# Fitting an antibody Fv to the glycine-rich loops of cytochrome c-551

How do you grip a surface that offers so few polar side chains? This site on cytochrome c-551, from an unclassified gammaproteobacterium, is largely loop, rich in glycine, proline and methionine. A binder has mostly exposed backbone and small nonpolar patches to work with, plus an occasional charge.

Target sequence: MAACGNPGPSGTPPDTGSGAAPGPRAAAPLTLAKKSGCLACHKVDGKLMGPAWTAVAERYRGDPDARNRLINKVKSGGAGNWTKVTGGMPMPPNYPRVSDEDITKLVDFVLALKK

Starting Fv: VH: QVQLQQSGPGLVKPSGTLSLTCAVSGASISSPSYNSWVRQSPGRGLEWIGGIDYLGGKFYSPSLKSRVTMSVDQPKNQFSLHLTSVTAADTAVYYCARKEGGNDYWGQGTLVTVSS VL: DIQLTQSPSSLSVSVGDRVTITCRASQAINDHLAWYQQKPGKAPKLLLYAADMLQSGVPSRFSGSGSGTDFTLTISSLQPEDFATYYCQHEDLYIFFGGGTKVEIK

Predicted structure:
Amino acid sequence: MAACGNPGPSGTPPDTGSGAAPGPRAAAPLTLAKKSGCLACHKVDGKLMGPAWTAVAERYRGDPDARNRLINKVKSGGAGNWTKVTGGMPMPPNYPRVSDEDITKLVDFVLALKK
Amino acid sequence: QVQLQQSGPGLVKPSGTLSLTCAVSGASISSPSYNSWVRQSPGRGLEWIGGIDYLGGKFYSPSLKSRVTMSVDQPKNQFSLHLTSVTAADTAVYYCARKEGGNDYWGQGTLVTVSS
Amino acid sequence: DIQLTQSPSSLSVSVGDRVTITCRASQAINDHLAWYQQKPGKAPKLLLYAADMLQSGVPSRFSGSGSGTDFTLTISSLQPEDFATYYCQHEDLYIFFGGGTKVEIK
């Protein structure tokens, strides 16, 4: 759901957010996302092959069990709750290629996103 | 335009290995996708054999997994199927298929007959 | 393992008939179900994905419904080109097909 594989060398981040504070605060999770291959299929604010991460955050806002379910889904891959967006294409497994720690950081970043 | 072109022998001896290749044109094999082999015995239904994601993850039908290997040849832009220890029950039309988001592509089909 | 059971296995129908084909999954699969059409000598063609999403280029007389374990493909008014075999498919990393439903001219 959250990751889609290795992109080529980096260019401009796929989301050019407005009003973002300068420095590494938001950039560290996005740099991790890029290195982990998530941005081949995901954008923060728009859909690509997978759902926008702000849509993921919105869908699971207020769900106390969502964090663990999403961590496990990112690790194991497969179809999820976004098949109408993906056209039925499953997300590849990300574990162990992406570590438990990095997957947890990415899921926490995604779930903390606001409108 | 994405197209899938299959190749490989149509006749295989019992206990031998069935080997088929699917060449992808119009897209890179390494771009986000899910690539599968599916077979259909004469007069019977569709049976998924296995799939390979663009990161190299491999998923095989539980009933065939002990005999199946799939691989990608990235320089040739191809993915392949190997099925070992074949019997007459493996006689079928074999298809490759590729899913790219909402786009669904199929090869032309290859009849493989297992016969002495 | 997910098993998909299609009903009926065959139908004899006339042009203009409403056709309903069912697919039952052995466990809940959310909306992870596709429908394929196959004509003799041809590769399968995707009709619907995500249980009810019509694939581009597929006529609107085809529709799907269902979630969880019970799914339905409907052809609202059968056309001559719709005589074919129809398969449901579970869409995930592991893929399973139903046994097929052959729709024949009466």

All structures here were computed, and each outcome was inferred from how a prediction rated the interface, with nothing measured. H: and L: mark the binder's heavy and light chains, numbered sequentially along each chain, while residues without a prefix are the target's. Each round applied one or more swaps to the incumbent, the best design up to that point.

## CDR-L3 and the heavy-chain contacts around it

Round 1 tried H:D53T/H:Y54M/L:L93F, and predicted affinity was far lower than for the starting design. Originally, H:D53 and H:Y54 both lay against P92, with the tyrosine also touching C4 and hydrogen bonding to the G5 backbone. L:L93 sat among G77, G78, P90 and P93. A rigid phenyl ring may have been too bulky there, but the variant had no reliable pose and any of the swaps could have been responsible.

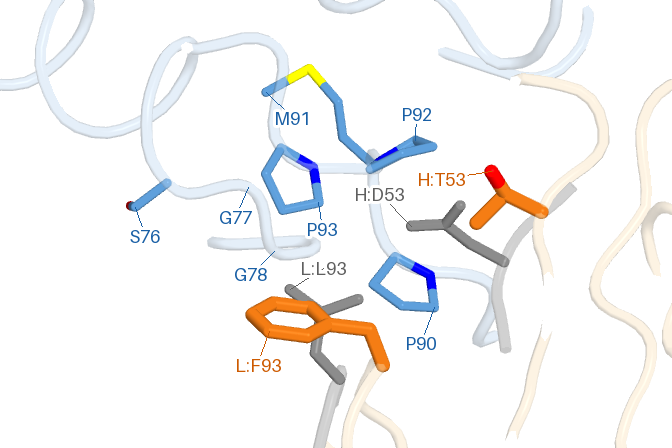
L:L93F and H:D53T near target G77, G78, P90, P92 and P93, with old side chains in gray, new ones in orange and target residues in blue. In every panel, a dashed line is a polar contact in that particular model; the discussion ignores those that don't recur across predictions.

The swaps in round 2, H:F59K/H:G101D/L:D92G, were expected to reduce affinity sharply. H:F59 had rested on P93, while L:D92 had contacted G78 and A79 and hydrogen bonded to the A79 backbone. H:G101 had only skimmed M49, T86, G87 and M89. Putting charges beside mostly nonpolar groups while deleting a hydrogen-bonding side chain was plausibly costly, although the prediction settled on no arrangement that could confirm it.

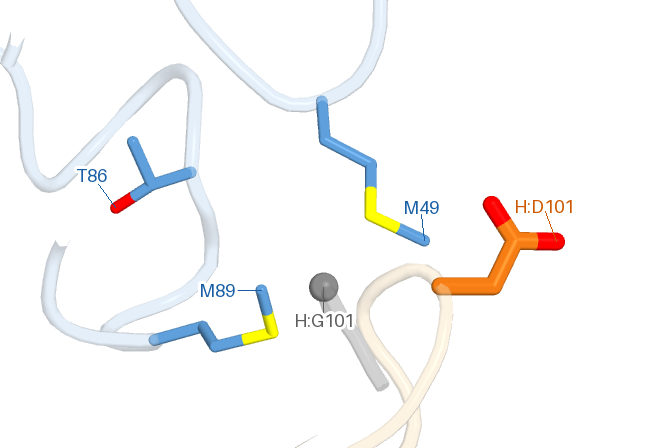
H:G101D laid onto the earlier design's pose, with target M49, T86 and M89.

With H:P32T/L:E91S/L:L93I in round 3, predicted affinity again fell a long way. H:P32 had lain against C41 and M49, whereas L:E91 had hardly reached A79 and G88. Threonine would make the first contact more polar, and isoleucine would move the branch of L:L93 closer to its backbone. Either might spoil a close fit, but there was no trustworthy model of the complex to tell them apart.

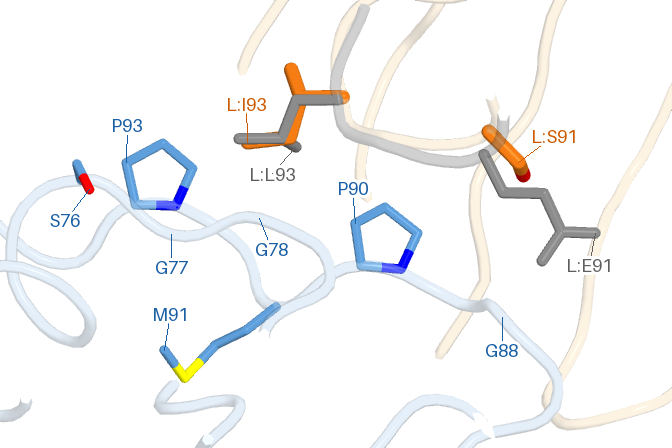
L:L93I and L:E91S beside target G77, G78, G88, P90 and P93.

Round 4 combined H:S33A/L:E91Q/L:L93P and gave a much lower predicted affinity, also without a dependable pose. H:S33 had only grazed M89, and L:E91 was similarly peripheral. That made L:L93P the natural suspect, since proline shortens the side chain's reach and constrains the loop, though it was not tested alone. The starting design remained the incumbent.

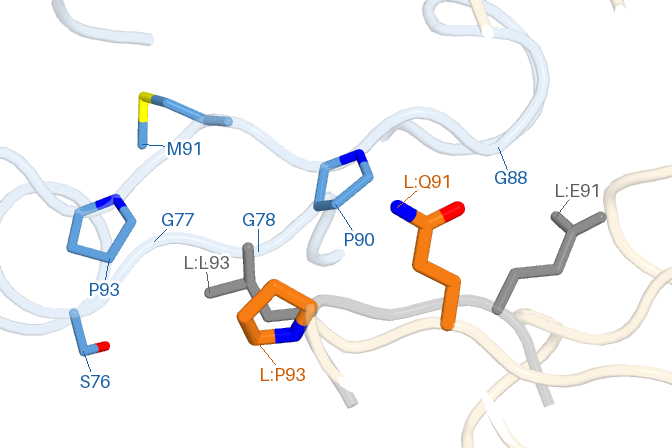
L:L93P and L:E91Q with target G77, G78, G88, P90 and P93.

## CDR-H2 and the surface around P92

Round 5 made the single swap H:Y54F, which left predicted affinity essentially unchanged. The phenylalanine kept the contacts with C4 and P92 and lay against G5, where tyrosine had made a backbone hydrogen bond. The hydroxyl therefore appeared dispensable. With no gain, the swap was not adopted in this round.

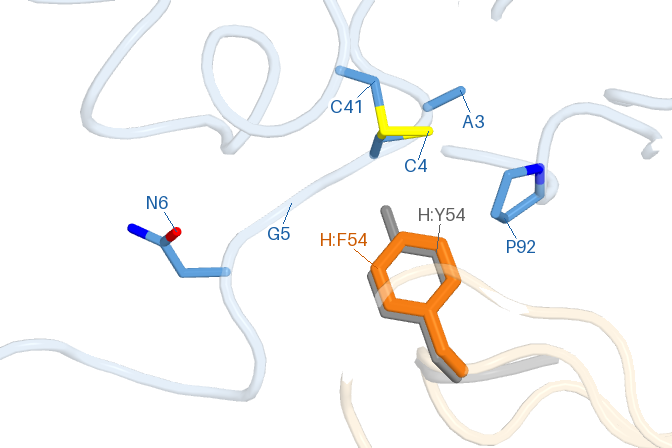
H:Y54F near target C4, G5 and P92.

In round 6, H:Y54F/H:L55F/L:N30K was expected to enhance affinity, and it became the incumbent. Where H:L55 had touched G5 and P92, H:F55 reached G37, P92 and R97. H:F54 now lay on C41 and P92, H:P32 picked up A40, and L:K30 retained the hydrogen bond to N81.

Aromatic faces pack well against proline rings and arginine side chains, so H:F55 offered a reasonable explanation. Because H:Y54F alone had been neutral, the gain probably required at least one of its companions, but their shares could not be separated.

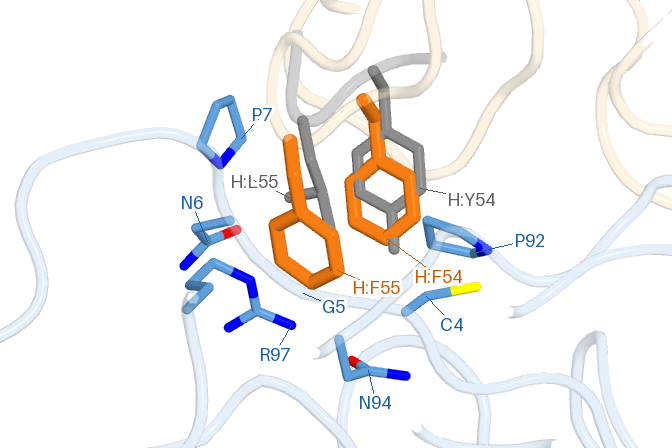
H:L55F and H:Y54F with target C4, G5, P92 and R97.

## Heavy-chain loops along M49, M89 and P90

Predicted affinity held about level with H:Y34N in round 7, so the incumbent stayed. The tyrosine had covered P90, while the smaller asparagine only brushed M89 and P90. H:F54 also lost its contacts with C41 and P92, and H:K99 lost its hydrogen bond to the G87 backbone. L:E91 moved against P90, which may have compensated, but the contacts did not really explain why so much change cost so little.

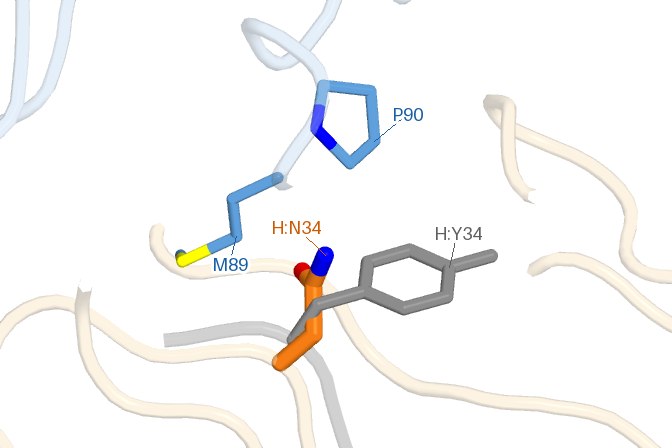
H:Y34N beside target M89 and P90.

Round 8 tested H:E100R alone. Predicted affinity was higher, and the swap was carried forward. Glutamate had sat at the fringe of M49 and M89, whereas arginine packed against M49, although H:P32 let go of A40. No new salt bridge appeared. The likeliest reading was that arginine's longer chain supplied nonpolar contact with the methionine, though the charge reversal may also have mattered.

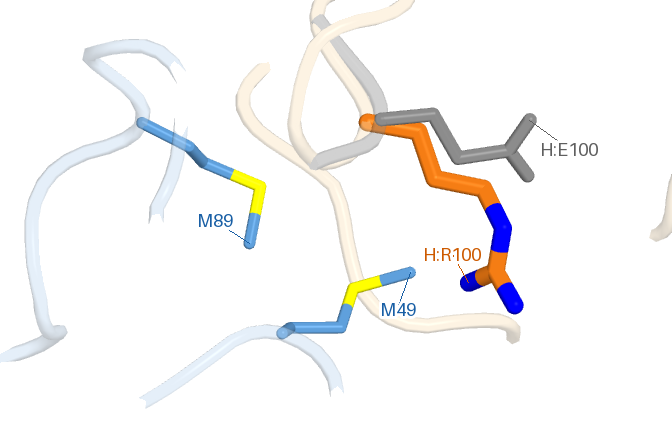
H:E100R next to target M49 and M89.

H:F54W/H:F55A/L:D92T, in round 9, was expected to reduce affinity greatly. In the incumbent's model, H:F54 now touched C4 and G5, and H:F55 spanned G5, N6, P92 and R97. Tryptophan found C4 and C41, but alanine kept only P92. L:T92 gave up the aspartate's contacts with G78 and A79, including the backbone hydrogen bond, and merely grazed P90. L:H32 also slipped off T83. Both chains thus lost contacts, and the cost could not be assigned to one swap.

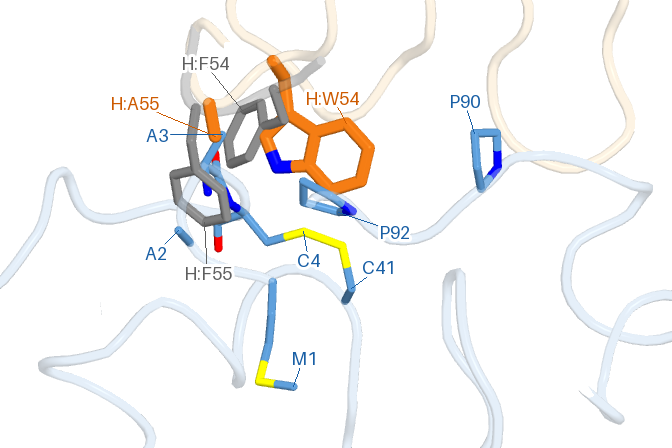
H:F54W and H:F55A near target C4, C41 and P92.

Round 10 brought H:R100S/H:G102E/L:D31P, for which predicted affinity was far lower. Serine was too short to keep the arginine's packing on M49, while H:E102 gained contact with G87. L:P31 could make neither the aspartate's hydrogen bond to T83 nor its salt bridge to K84, and the backbone hydrogen bond between L:A50 and K84 disappeared too. L:H32 traded packing on T83 for a hydrogen bond and L:Y49 reached K84, but these gains apparently fell short.

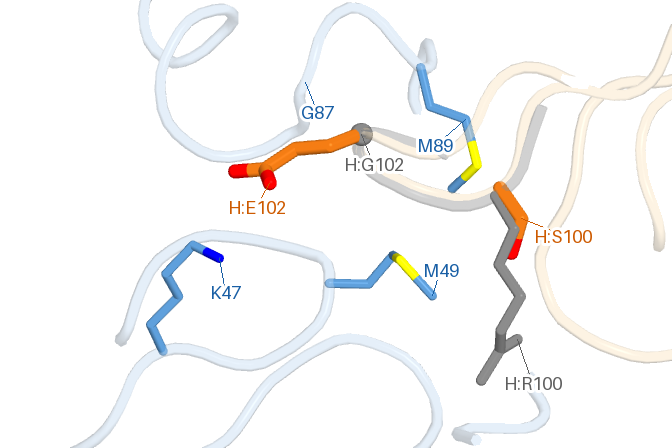
H:G102E and H:R100S with target M49, G87 and M89.

## The K84 and P93 sides of the interface

For H:R100E/L:M53E/L:E91Q in round 11, little change in affinity was expected, and the incumbent was retained. Restoring glutamate at H:100 gave up the packing on M49. L:E53 kept the methionine's contact with K84 and added a salt bridge, while L:Q91 drew back from G88. H:F54 and H:F55 both lost G5. Since arginine had helped in round 8, the light-chain swaps may have offset its removal.

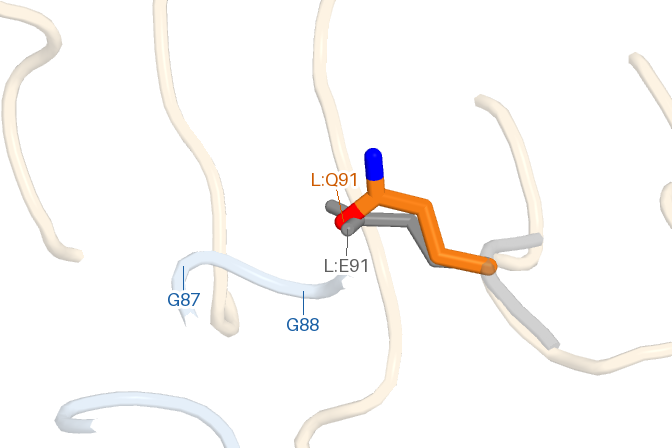
L:E91Q beside target G87 and G88.

Round 12 isolated L:M53E, and predicted affinity was about the same as the incumbent's, so it was not kept on its own. The salt bridge to K84 formed again. That lysine already paired with L:D31 and L:D52, so another carboxylate may have added little beyond the cost of shedding its water.

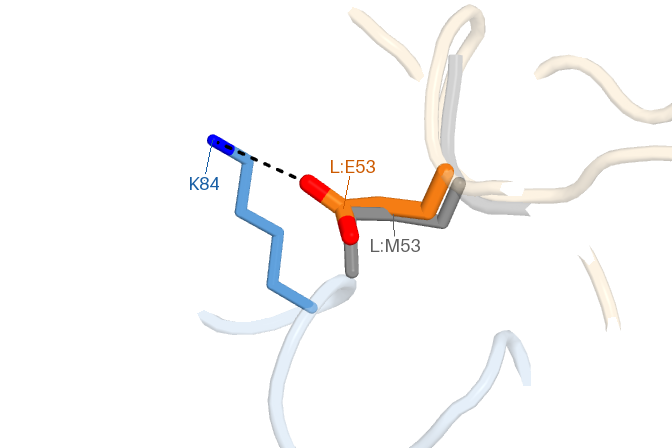
L:M53E with target K84.

H:G57N/L:M53E/L:E91Q followed in round 13 and gave a higher predicted affinity, making it the new incumbent. H:G57 had made no consistent contact, but asparagine lay against P93 and hydrogen bonded to its backbone. A side-chain amide suits this job because it can donate to an exposed carbonyl. L:E53 again paired with K84, and L:Q91 only skimmed A79, G87 and G88. H:N57 was an attractive explanation, but it was never isolated, and round 11 had left open a contribution from the light-chain pair.

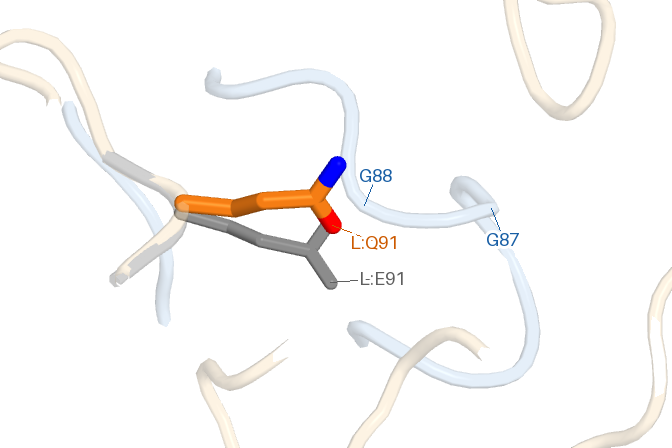
L:E91Q near target G87 and G88.

Round 14 introduced H:N57L/L:A50W/L:L93V, which was expected to reduce affinity severely. No convincing pose emerged, so the reasons were conjectural. Leucine could not reproduce the H:N57 side-chain hydrogen bond, tryptophan demanded room where L:A50 sat close against T83 and K84, and valine shortened the reach of L:L93 toward its glycines and prolines.

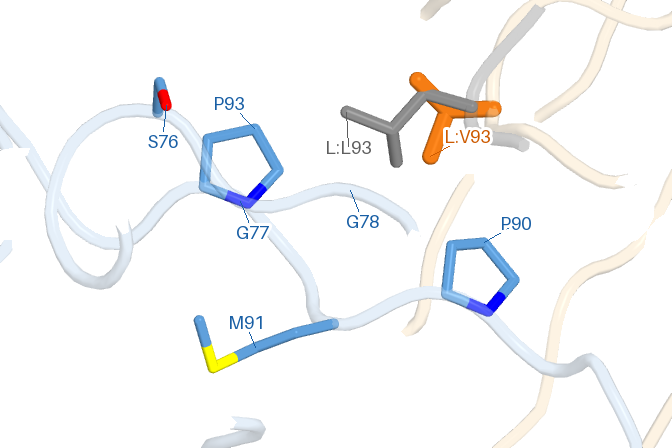
L:L93V laid onto the earlier design's pose, with target G77, G78, P90 and P93.

Predicted affinity was lower with H:F55Q/H:F59Y/L:E53K in round 15, and the incumbent stood. H:Q55 kept P92 and hydrogen bonded to the C4 backbone but lost R97. H:Y59 largely withdrew from P93, and H:N57 lost its hold there as well. L:K53 made no lasting contact, as might be expected of a lysine facing K84, and the L:A50 backbone hydrogen bond went too. Weakening on either side could have accounted for the drop.

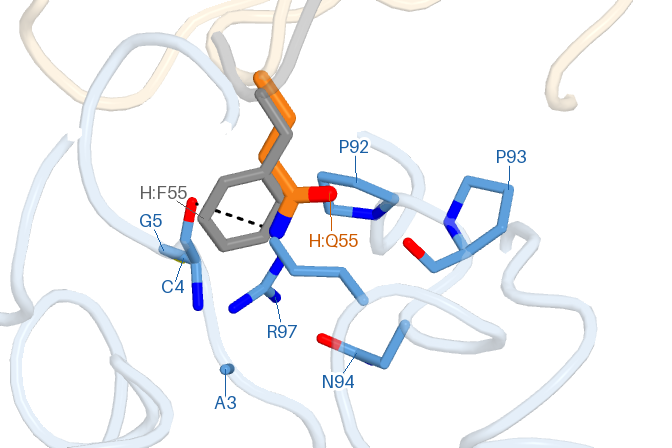
H:F55Q with target C4, P92 and R97.

## What this target wants from a binder

The best design came from round 13 and carried H:Y54F/H:L55F/H:G57N/H:E100R/L:N30K/L:M53E/L:E91Q. Its predicted affinity was far higher than the starting design's, although the modelled interface was only moderately confident.

Final Fv: VH: QVQLQQSGPGLVKPSGTLSLTCAVSGASISSPSYNSWVRQSPGRGLEWIGGIDFFGNKFYSPSLKSRVTMSVDQPKNQFSLHLTSVTAADTAVYYCARKRGGNDYWGQGTLVTVSS VL: DIQLTQSPSSLSVSVGDRVTITCRASQAIKDHLAWYQQKPGKAPKLLLYAADELQSGVPSRFSGSGSGTDFTLTISSLQPEDFATYYCQHQDLYIFFGGGTKVEIK

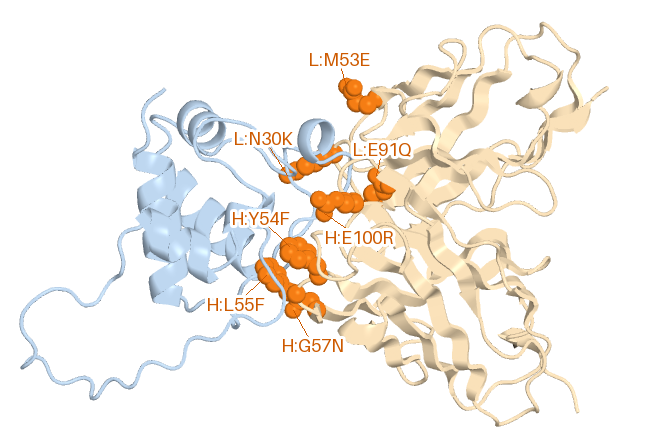
The whole final complex, with the target in pale blue, the binder in pale orange and side chains that differ from the start as orange spheres.

The predictions favored covering P92 and P93 with aromatic rings at H:54, H:55 and H:59, with an amide at H:57 to meet the backbone. At M49 they favored the long arginine at H:100, the only swap that improved predicted affinity by itself, alongside H:P32. The best design also kept H:K99 and L:H32 hydrogen bonded to the G87 and G80 backbones. The H:Y54 hydroxyl and the H:Y34 ring appeared optional.

On the light chain, the predictions favored leucine at L:93 among the glycines and prolines, aspartate at L:92 against the A79 backbone, and a small L:A50 with acidic neighbors around K84. Adding L:E53 to L:D31 and L:D52 brought little alone.

Above all, they argued against disturbing L:92 and L:93, since every variant that did so had far lower predicted affinity, though always with other swaps present. The same caveat applied to the other changes they disfavored: losing the ring at H:55, removing the L:D31 carboxylate, enlarging L:A50, or pointing a positive charge at K84.